# Fitting a nanobody to a helical face of an ABM domain protein

This site asks a binder to cover a small nonpolar patch while accommodating the charges around it. On the target, an ABM domain-containing protein from Rhodopseudomonas, leucines and a glycine share a helical face with lysine, arginine and glutamate. Such charged groups are costly to shield from water unless they find partners.

Target sequence: METDQARAIHLKLRCRGPDGQDLIDYLREAAPFYQELPGVTIRLLRNVERPGEFVEIVEYATREAFDADQIRIAEDQQMLKLLGRWRALLTDPPVVEHYEDISTSIG

Starting nanobody: QVQLVESGGGLVQAGGSLRLSCAASGFTLSTAVVYWYRQAPGKEREWVAAITKSGSKTEYADSVKGRFTISRDNAKNTVYLQMNSLKPEDTAVYYCYVDDGDHYWGQGTQVTVSA

Predicted structure:
Amino acid sequence: METDQARAIHLKLRCRGPDGQDLIDYLREAAPFYQELPGVTIRLLRNVERPGEFVEIVEYATREAFDADQIRIAEDQQMLKLLGRWRALLTDPPVVEHYEDISTSIG
Amino acid sequence: QVQLVESGGGLVQAGGSLRLSCAASGFTLSTAVVYWYRQAPGKEREWVAAITKSGSKTEYADSVKGRFTISRDNAKNTVYLQMNSLKPEDTAVYYCYVDDGDHYWGQGTQVTVSA
């Protein structure tokens, strides 16, 4: 096994409605479920210049947390329902980017 | 290169049935979770059904539970939506959506249910 590095997924979202309140309400309900998986943390950033646009950040403390969440996304019945609802809140497919945390490389 | 094509839509009388297909080319559906959505004129798109990557679990919107069945046939690289007991309020363009780490929409197929 390689290094057990922290990962992050950035999902750039365009939401329906004037200010994306439905996404905020959704995550208030869904984020606790997402974070039941050890090592998973959700952050939500709103674009200050374009208020219906967000970045949802899913942070994984370890590679194992990331791998476990990939299985949950693929096979868990509650996640299937939640993600079906989540996608209906968006006007476009999310733009998805994957990162590893290399902050130790800069001191 | 990745393409999702819905088919099987059409005009049907209330109480009737249709089977929609979502066929993939350029990638393998067995690596993906598949969702059905629909959008009626002047309305927001709504989720209809979903099936897990393995096909072992399915979920449905309350408005279609007991009437619609999602299934997959990985040998044919295709996902189906069996729609029974159709109602006029089921009239919409139906889209499949695929999540295999990348996100793809199909172009849609029209379903019209007449009284």

All structures and outcomes here were computed, and none was tested by experiment. Numbering runs sequentially along each chain and follows no antibody scheme.

In the starting model, the nanobody's CDR2 lay along the target's Ala74, Glu75, Gln77 and Leu80. Framework residues Tyr37 and Trp47 flanked the target's Gly84, while binder Tyr35, Tyr97 and Asp99 gathered around its Arg87. Each trial was compared with the parent sequence, meaning the best design up to that point.

## Trial 1. Glutamate 59 to arginine

The variant's predicted affinity for the target fell sharply. In CDR2, Glu59 had hydrogen-bonded to the target's Gln77 and rested against Leu80 and Lys81. With arginine there, no reliable complex emerged, perhaps because a long, positive side chain was crowded against that lysine.

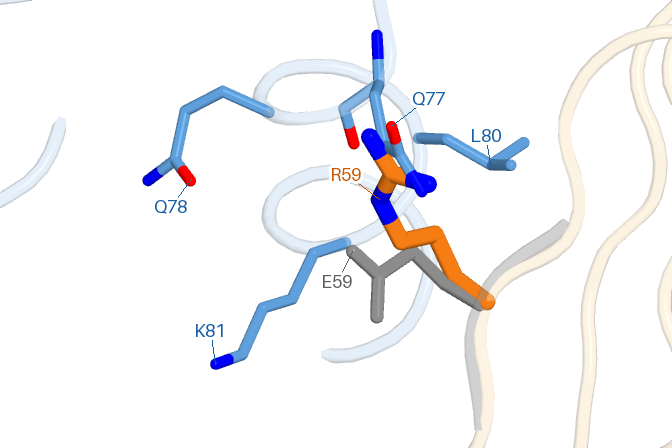
Glutamate 59 to arginine, laid onto the parent's pose near target Gln77, Leu80 and Lys81, with the old side chain gray, the new one orange and target residues blue. Dashes in these pictures mark polar contacts in a single prediction; the description keeps to bonds found in a majority of the models.

## Trial 2. Isoleucine 51 to leucine, serine 54 to leucine and histidine 103 to aspartate

These substitutions were predicted to leave the nanobody much less able to bind. Ile51 had only grazed the target's Leu80, Ser54 had hydrogen-bonded to Glu75, and His103 in CDR3 had leaned on Pro94. Leucine cannot replace serine's hydroxyl, but with no dependable pose and several changes at once, the cause stayed open.

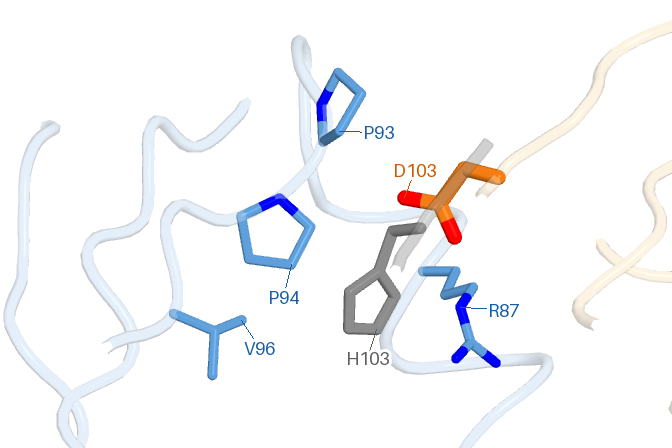
Histidine 103 to aspartate, with target Arg87, Pro93, Pro94 and Val96.

## Trial 3. Valine 33 to aspartate

Introducing aspartate gave far looser binding in the model. Val33 in CDR1 had made a nonpolar contact with the target's Ala74, and the variant could not be placed with any certainty. A carboxylate here probably lost water without gaining a positive partner.

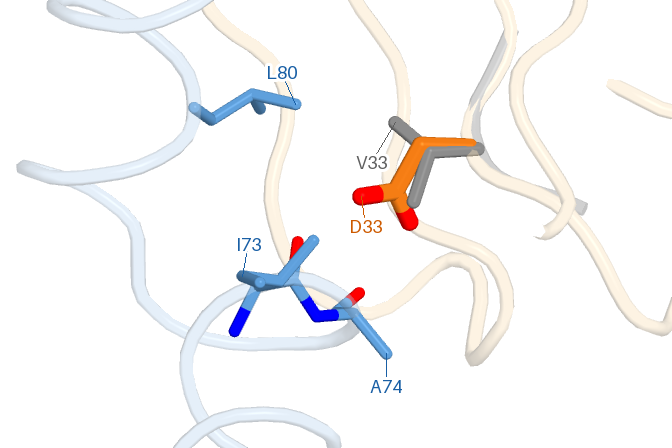
Valine 33 to aspartate, laid onto the parent's pose beside target Ile73, Ala74 and Leu80.

## Trial 4. Glutamate 59 to aspartate

Computed affinity decreased. Asp59 still touched the target's Lys81 but lost the hydrogen bond to Gln77 and the contact with Leu80. The shorter side chain apparently kept the burden of a charge without reaching its polar partner. A new salt bridge from binder Glu44 to target Arg16 did not compensate.

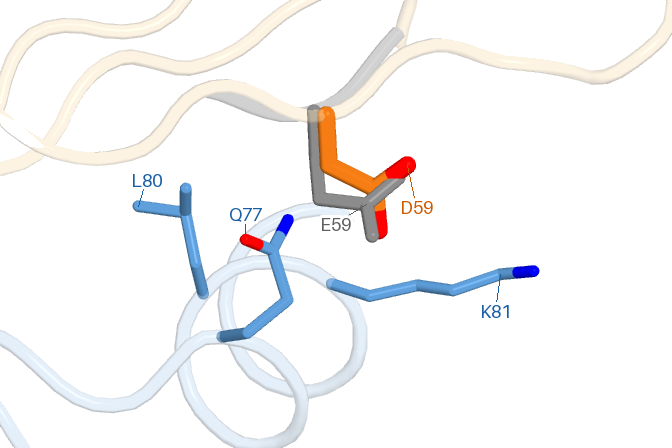
Glutamate 59 to aspartate, with target Gln77, Leu80 and Lys81.

## Trial 5. Serine 54 to histidine

This variant was expected to be much less able to bind the target. Ser54 had held the target's Glu75 through both its backbone and its hydroxyl, whereas His54 yielded no trustworthy complex. The ring may have been too large to preserve that close arrangement in CDR2.

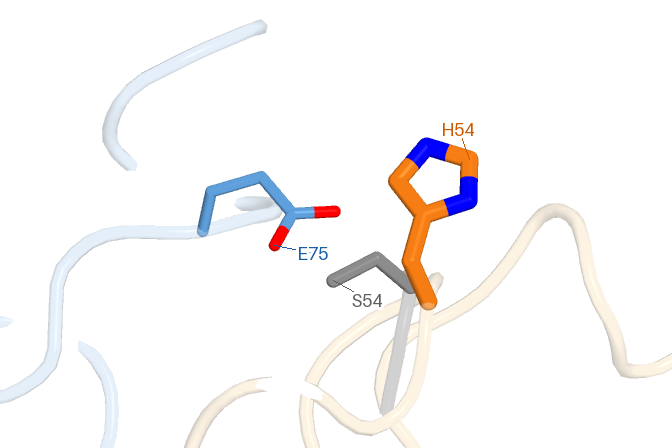
Serine 54 to histidine, laid onto the parent's pose next to target Glu75.

## Trial 6. Histidine 103 to lysine

With lysine introduced, predicted binding became far looser. His103 had sat against the target's Pro94, and the variant found no well-defined position on the target. Repulsion from the target's nearby Arg87 was a plausible cause, along with loss of the ring's contact with proline.

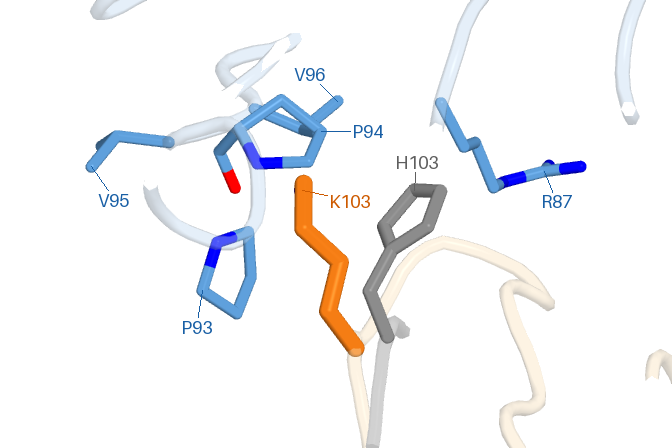
Histidine 103 to lysine, laid onto the parent's pose near target Arg87, Pro93, Pro94 and Val96.

## Trial 7. Threonine 52 to tyrosine, serine 54 to lysine and lysine 57 to leucine

Modelled affinity decreased. The nanobody adopted a different pose, in which Tyr52 hydrogen-bonded to the target's Arg87, whereas threonine had touched Glu75 and Leu80. Lys54 found no lasting partner, and Leu57 met the target's Leu80 in place of Glu75 and Gln77. CDR2 had lost its bonds to Glu75, though no single substitution could be blamed.

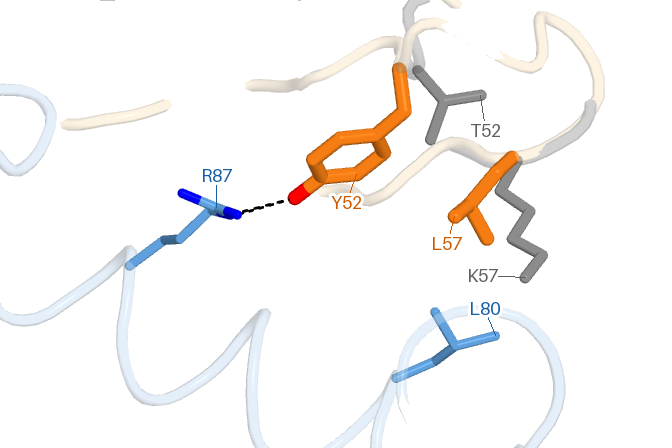
Threonine 52 to tyrosine and lysine 57 to leucine, with the old binder laid onto the new pose near target Leu80 and Arg87.

## Trial 8. Threonine 52 to alanine

The substitution was predicted to leave the nanobody better able to bind. Ala52 kept threonine's contacts with the target's Glu75 and Leu80, and binder Val33 now reached Leu80 too. The smaller side chain may have let the loops settle around that leucine. Binder Lys57 lost its bond to the Glu75 backbone, and Asp99 lost packing against Arg87 while keeping the salt bridge. This variant became the parent sequence.

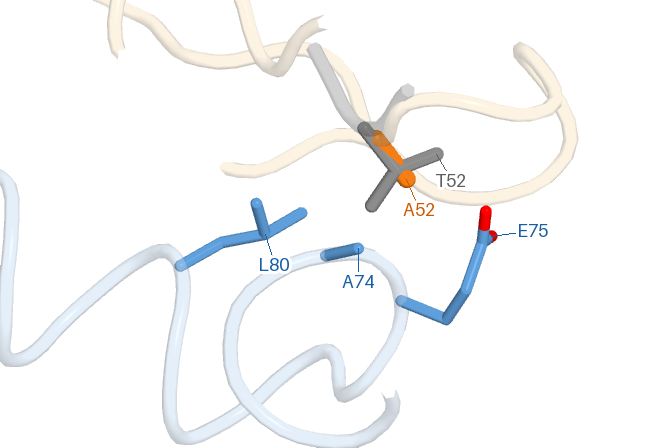
Threonine 52 to alanine, with target Ala74, Glu75 and Leu80.

## Trial 9. Aspartate 99 to asparagine

Introducing the amide led to far looser computed binding. Asp99 in CDR3 had formed a salt bridge with the target's Arg87, while Asn99 merely brushed Val96. The pose shifted: binder Tyr35 moved from Gly84 to Arg87, Tyr37 lost its bond to the Gly84 backbone, and Val33 left Leu80. Pairing the arginine with an acid seemed to help hold the whole interface in register.

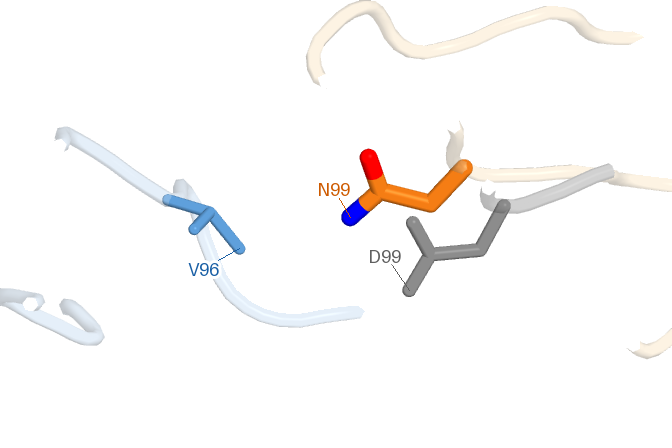
Aspartate 99 to asparagine, with the old binder laid onto the new pose near target Val96.

## Trial 10. Valine 33 to asparagine, tyrosine 35 to phenylalanine and histidine 103 to glutamate

Predicted affinity increased. Asn33 gave up valine's contact with the target's Ala74, stayed against Leu80 and hydrogen-bonded to the Ile73 backbone. Phe35 covered Leu80, Leu83 and Gly84, where the parent's tyrosine had touched only the glycine. Glu103 left Pro94, kept Pro93 and formed a salt bridge with Arg87.

Each new side chain looked suited to its surroundings, but their contributions could not be separated. Although CDR2 lost backbone hydrogen bonds to the target's Ala74 and Glu75, all three substitutions were carried forward.

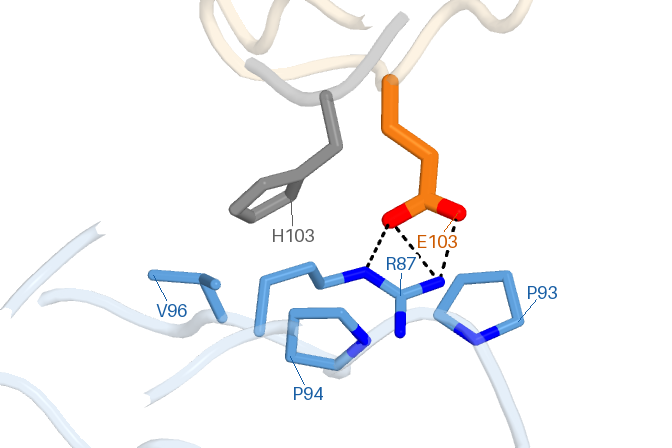
Histidine 103 to glutamate, with target Arg87, Pro93, Pro94 and Val96.

## Trial 11. Glutamate 59 to alanine

The alanine variant was expected to be better able to bind, and it became the parent sequence. In the preceding design, Glu59 had touched the target's Gln77 without hydrogen-bonding to it. Ala59 dropped that contact and kept Leu80 and Lys81. A methyl group probably covered this spot more cheaply than a charged side chain, a reading that also fitted the earlier arginine and aspartate results.

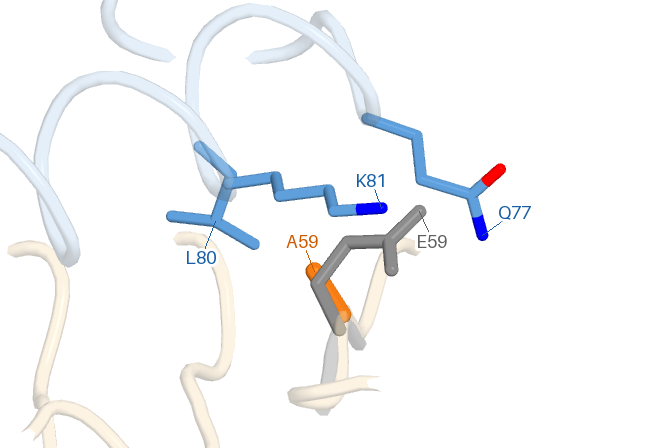
Glutamate 59 to alanine, with target Gln77, Leu80 and Lys81.

## Trial 12. Asparagine 33 to aspartate

With aspartate introduced, the model showed far looser binding. Asp33 remained against the target's Leu80 but lost the bond to the Ile73 backbone. An amide can donate a hydrogen bond to a backbone carbonyl, and a carboxylate cannot. Binder Lys53 and Trp105 also lost contact with Ala74 and Arg87, respectively. As in trial 3, an unpaired charge seemed poorly tolerated here.

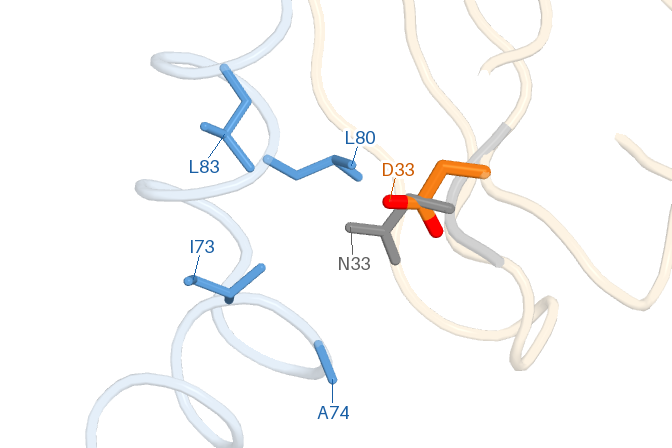
Asparagine 33 to aspartate, with target Ile73, Ala74, Leu80 and Leu83.

## Trial 13. Tyrosine 97 to tryptophan

Computed affinity was roughly maintained. Trp97 in CDR3 lay against the target's Arg87 as tyrosine had, consistent with either aromatic face accommodating a guanidinium group. A salt bridge between binder Asp62 and target Lys81 disappeared, and the parent sequence was retained.

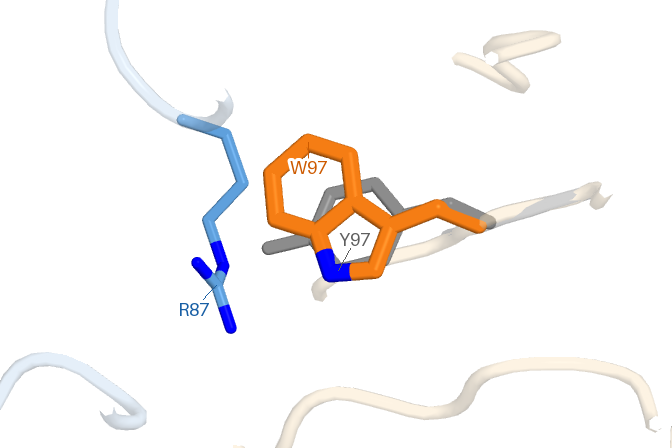
Tyrosine 97 to tryptophan, beside target Arg87.

## Trial 14. Lysine 53 to tyrosine

This substitution was predicted to leave the nanobody less able to bind. Both side chains touched the target's Ala74 from CDR2, so the contacts did not explain the decline. Losing a positive charge near the target's Glu75 was one possibility, although no salt bridge had been seen there.

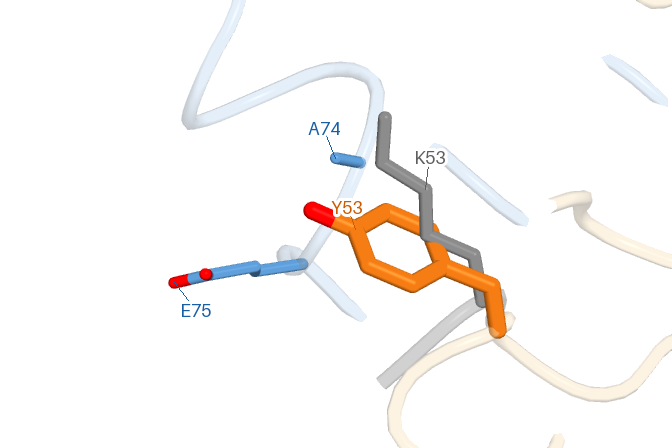
Lysine 53 to tyrosine, with target Ala74 and Glu75.

## Trial 15. Isoleucine 51 to tyrosine

Introducing tyrosine left predicted binding about steady. Like isoleucine, it only skimmed the target's Leu80, suggesting that this side chain contributed little directly. Binder Ala52 gained contact with Leu80 and Ser54 hydrogen-bonded to the Ala74 backbone, but these additions brought no clear benefit and the substitution was not kept.

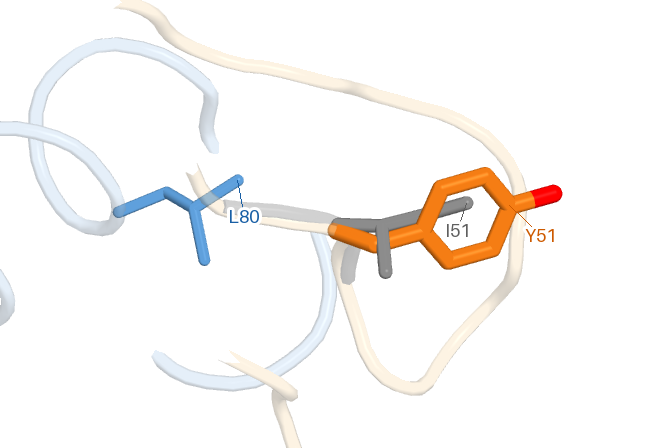
Isoleucine 51 to tyrosine, near target Leu80.

## Trial 16. Phenylalanine 35 to leucine, serine 54 to valine and alanine 59 to glycine

Modelled affinity dropped steeply, and no credible complex formed. Phe35 had covered the target's Leu80, Leu83 and Gly84, Ala59 had met Leu80 and Lys81, and Ser54 had lightly touched Ala74. Shrinking positions 35 and 59 may have uncovered the nonpolar patch, but the simultaneous valine could also have contributed.

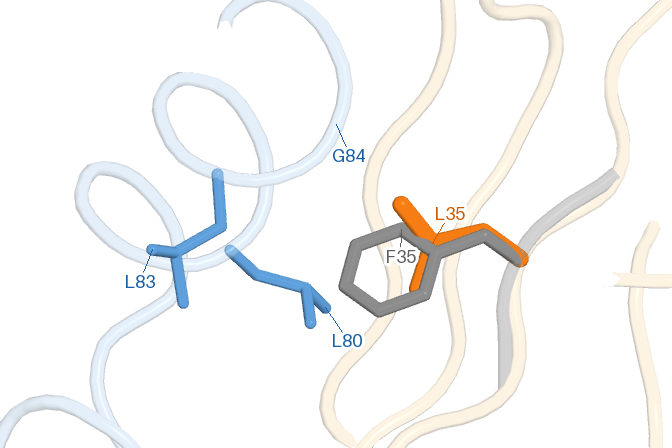
Phenylalanine 35 to leucine, laid onto the parent's pose over target Leu80, Leu83 and Gly84.

## Trial 17. Alanine 50 to tyrosine

The tyrosine variant was expected to be much less able to bind. Ala50, at the start of CDR2, had sat directly against the target's Leu80. The variant gave no reliable pose, most likely because a space that fitted a methyl group could not take a ring.

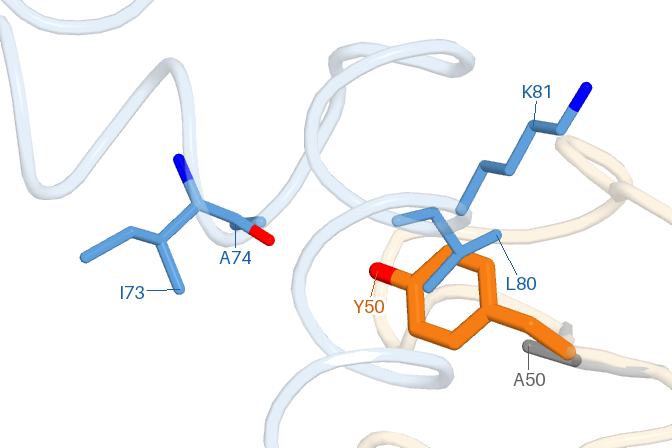
Alanine 50 to tyrosine, laid onto the parent's pose near target Ile73, Ala74, Leu80 and Lys81.

## Trial 18. Tyrosine 97 to isoleucine

With isoleucine introduced, computed binding loosened. Ile97 scarcely reached the target's Arg87, and binder Trp105 lost contact with it too, although Phe35 gained one. Binder Glu44 came close to the like-charged target Asp22, and the bridge from binder Asp62 to Lys81 was lost. Together with the tryptophan result, this suggested that position 97 needed an aromatic face.

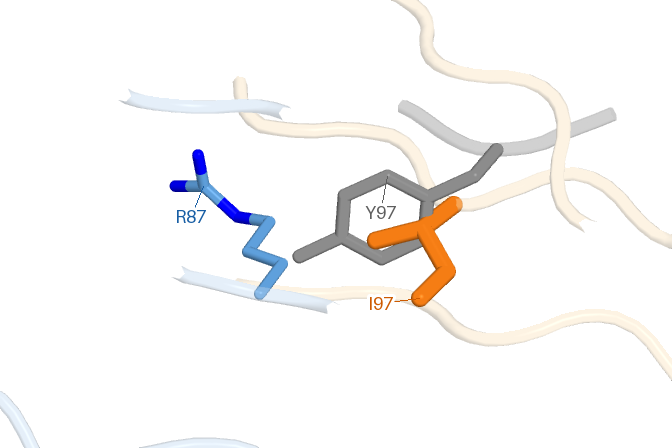
Tyrosine 97 to isoleucine, beside target Arg87.

## The resulting design

The best design came from trial 11 and carried Asn33, Phe35, Ala52, Ala59 and Glu103. It was predicted to bind far better than the starting nanobody, with a confidently modelled interface.

Final sequence: QVQLVESGGGLVQAGGSLRLSCAASGFTLSTANVFWYRQAPGKEREWVAAIAKSGSKTAYADSVKGRFTISRDNAKNTVYLQMNSLKPEDTAVYYCYVDDGDEYWGQGTQVTVSA

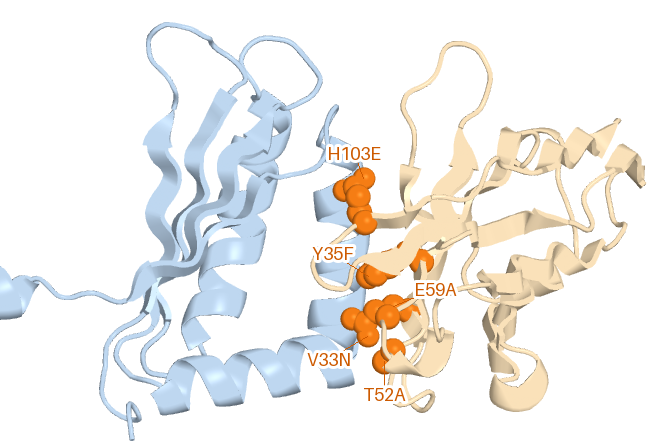
The final complex, with the target pale blue, the binder pale orange and side chains that differ from the start as orange spheres.

## What this target wants from a binder

The predictions favored close nonpolar cover for the target's Leu80, Leu83 and Gly84, supplied by binder Phe35 with alanines at 50, 52 and 59. Tyr37 and Trp47 completed that cover, though neither was varied. At 33, a neutral side chain was favored, with asparagine able to bond to the target's Ile73 backbone.

For the target's Arg87, the predictions favored an aromatic residue at binder position 97 and an acid nearby. Asp99 was important in the design where it was tested, while Glu103 made the salt bridge in the final model. Glu103, Phe35 and Asn33 arrived together, so their individual value remained uncertain.

The changes to avoid, as modelled, were aspartate at 33, a bulky ring at 50, charged side chains at 59, isoleucine at 97 and lysine at 103. Lys53 fared better than tyrosine, and every variant that replaced Ser54 fared worse, although only histidine was tried alone. Overall, the predictions favored a snug fit around the target's Leu80 and a partner for its Arg87 over simply adding bulk or hydrogen bonds.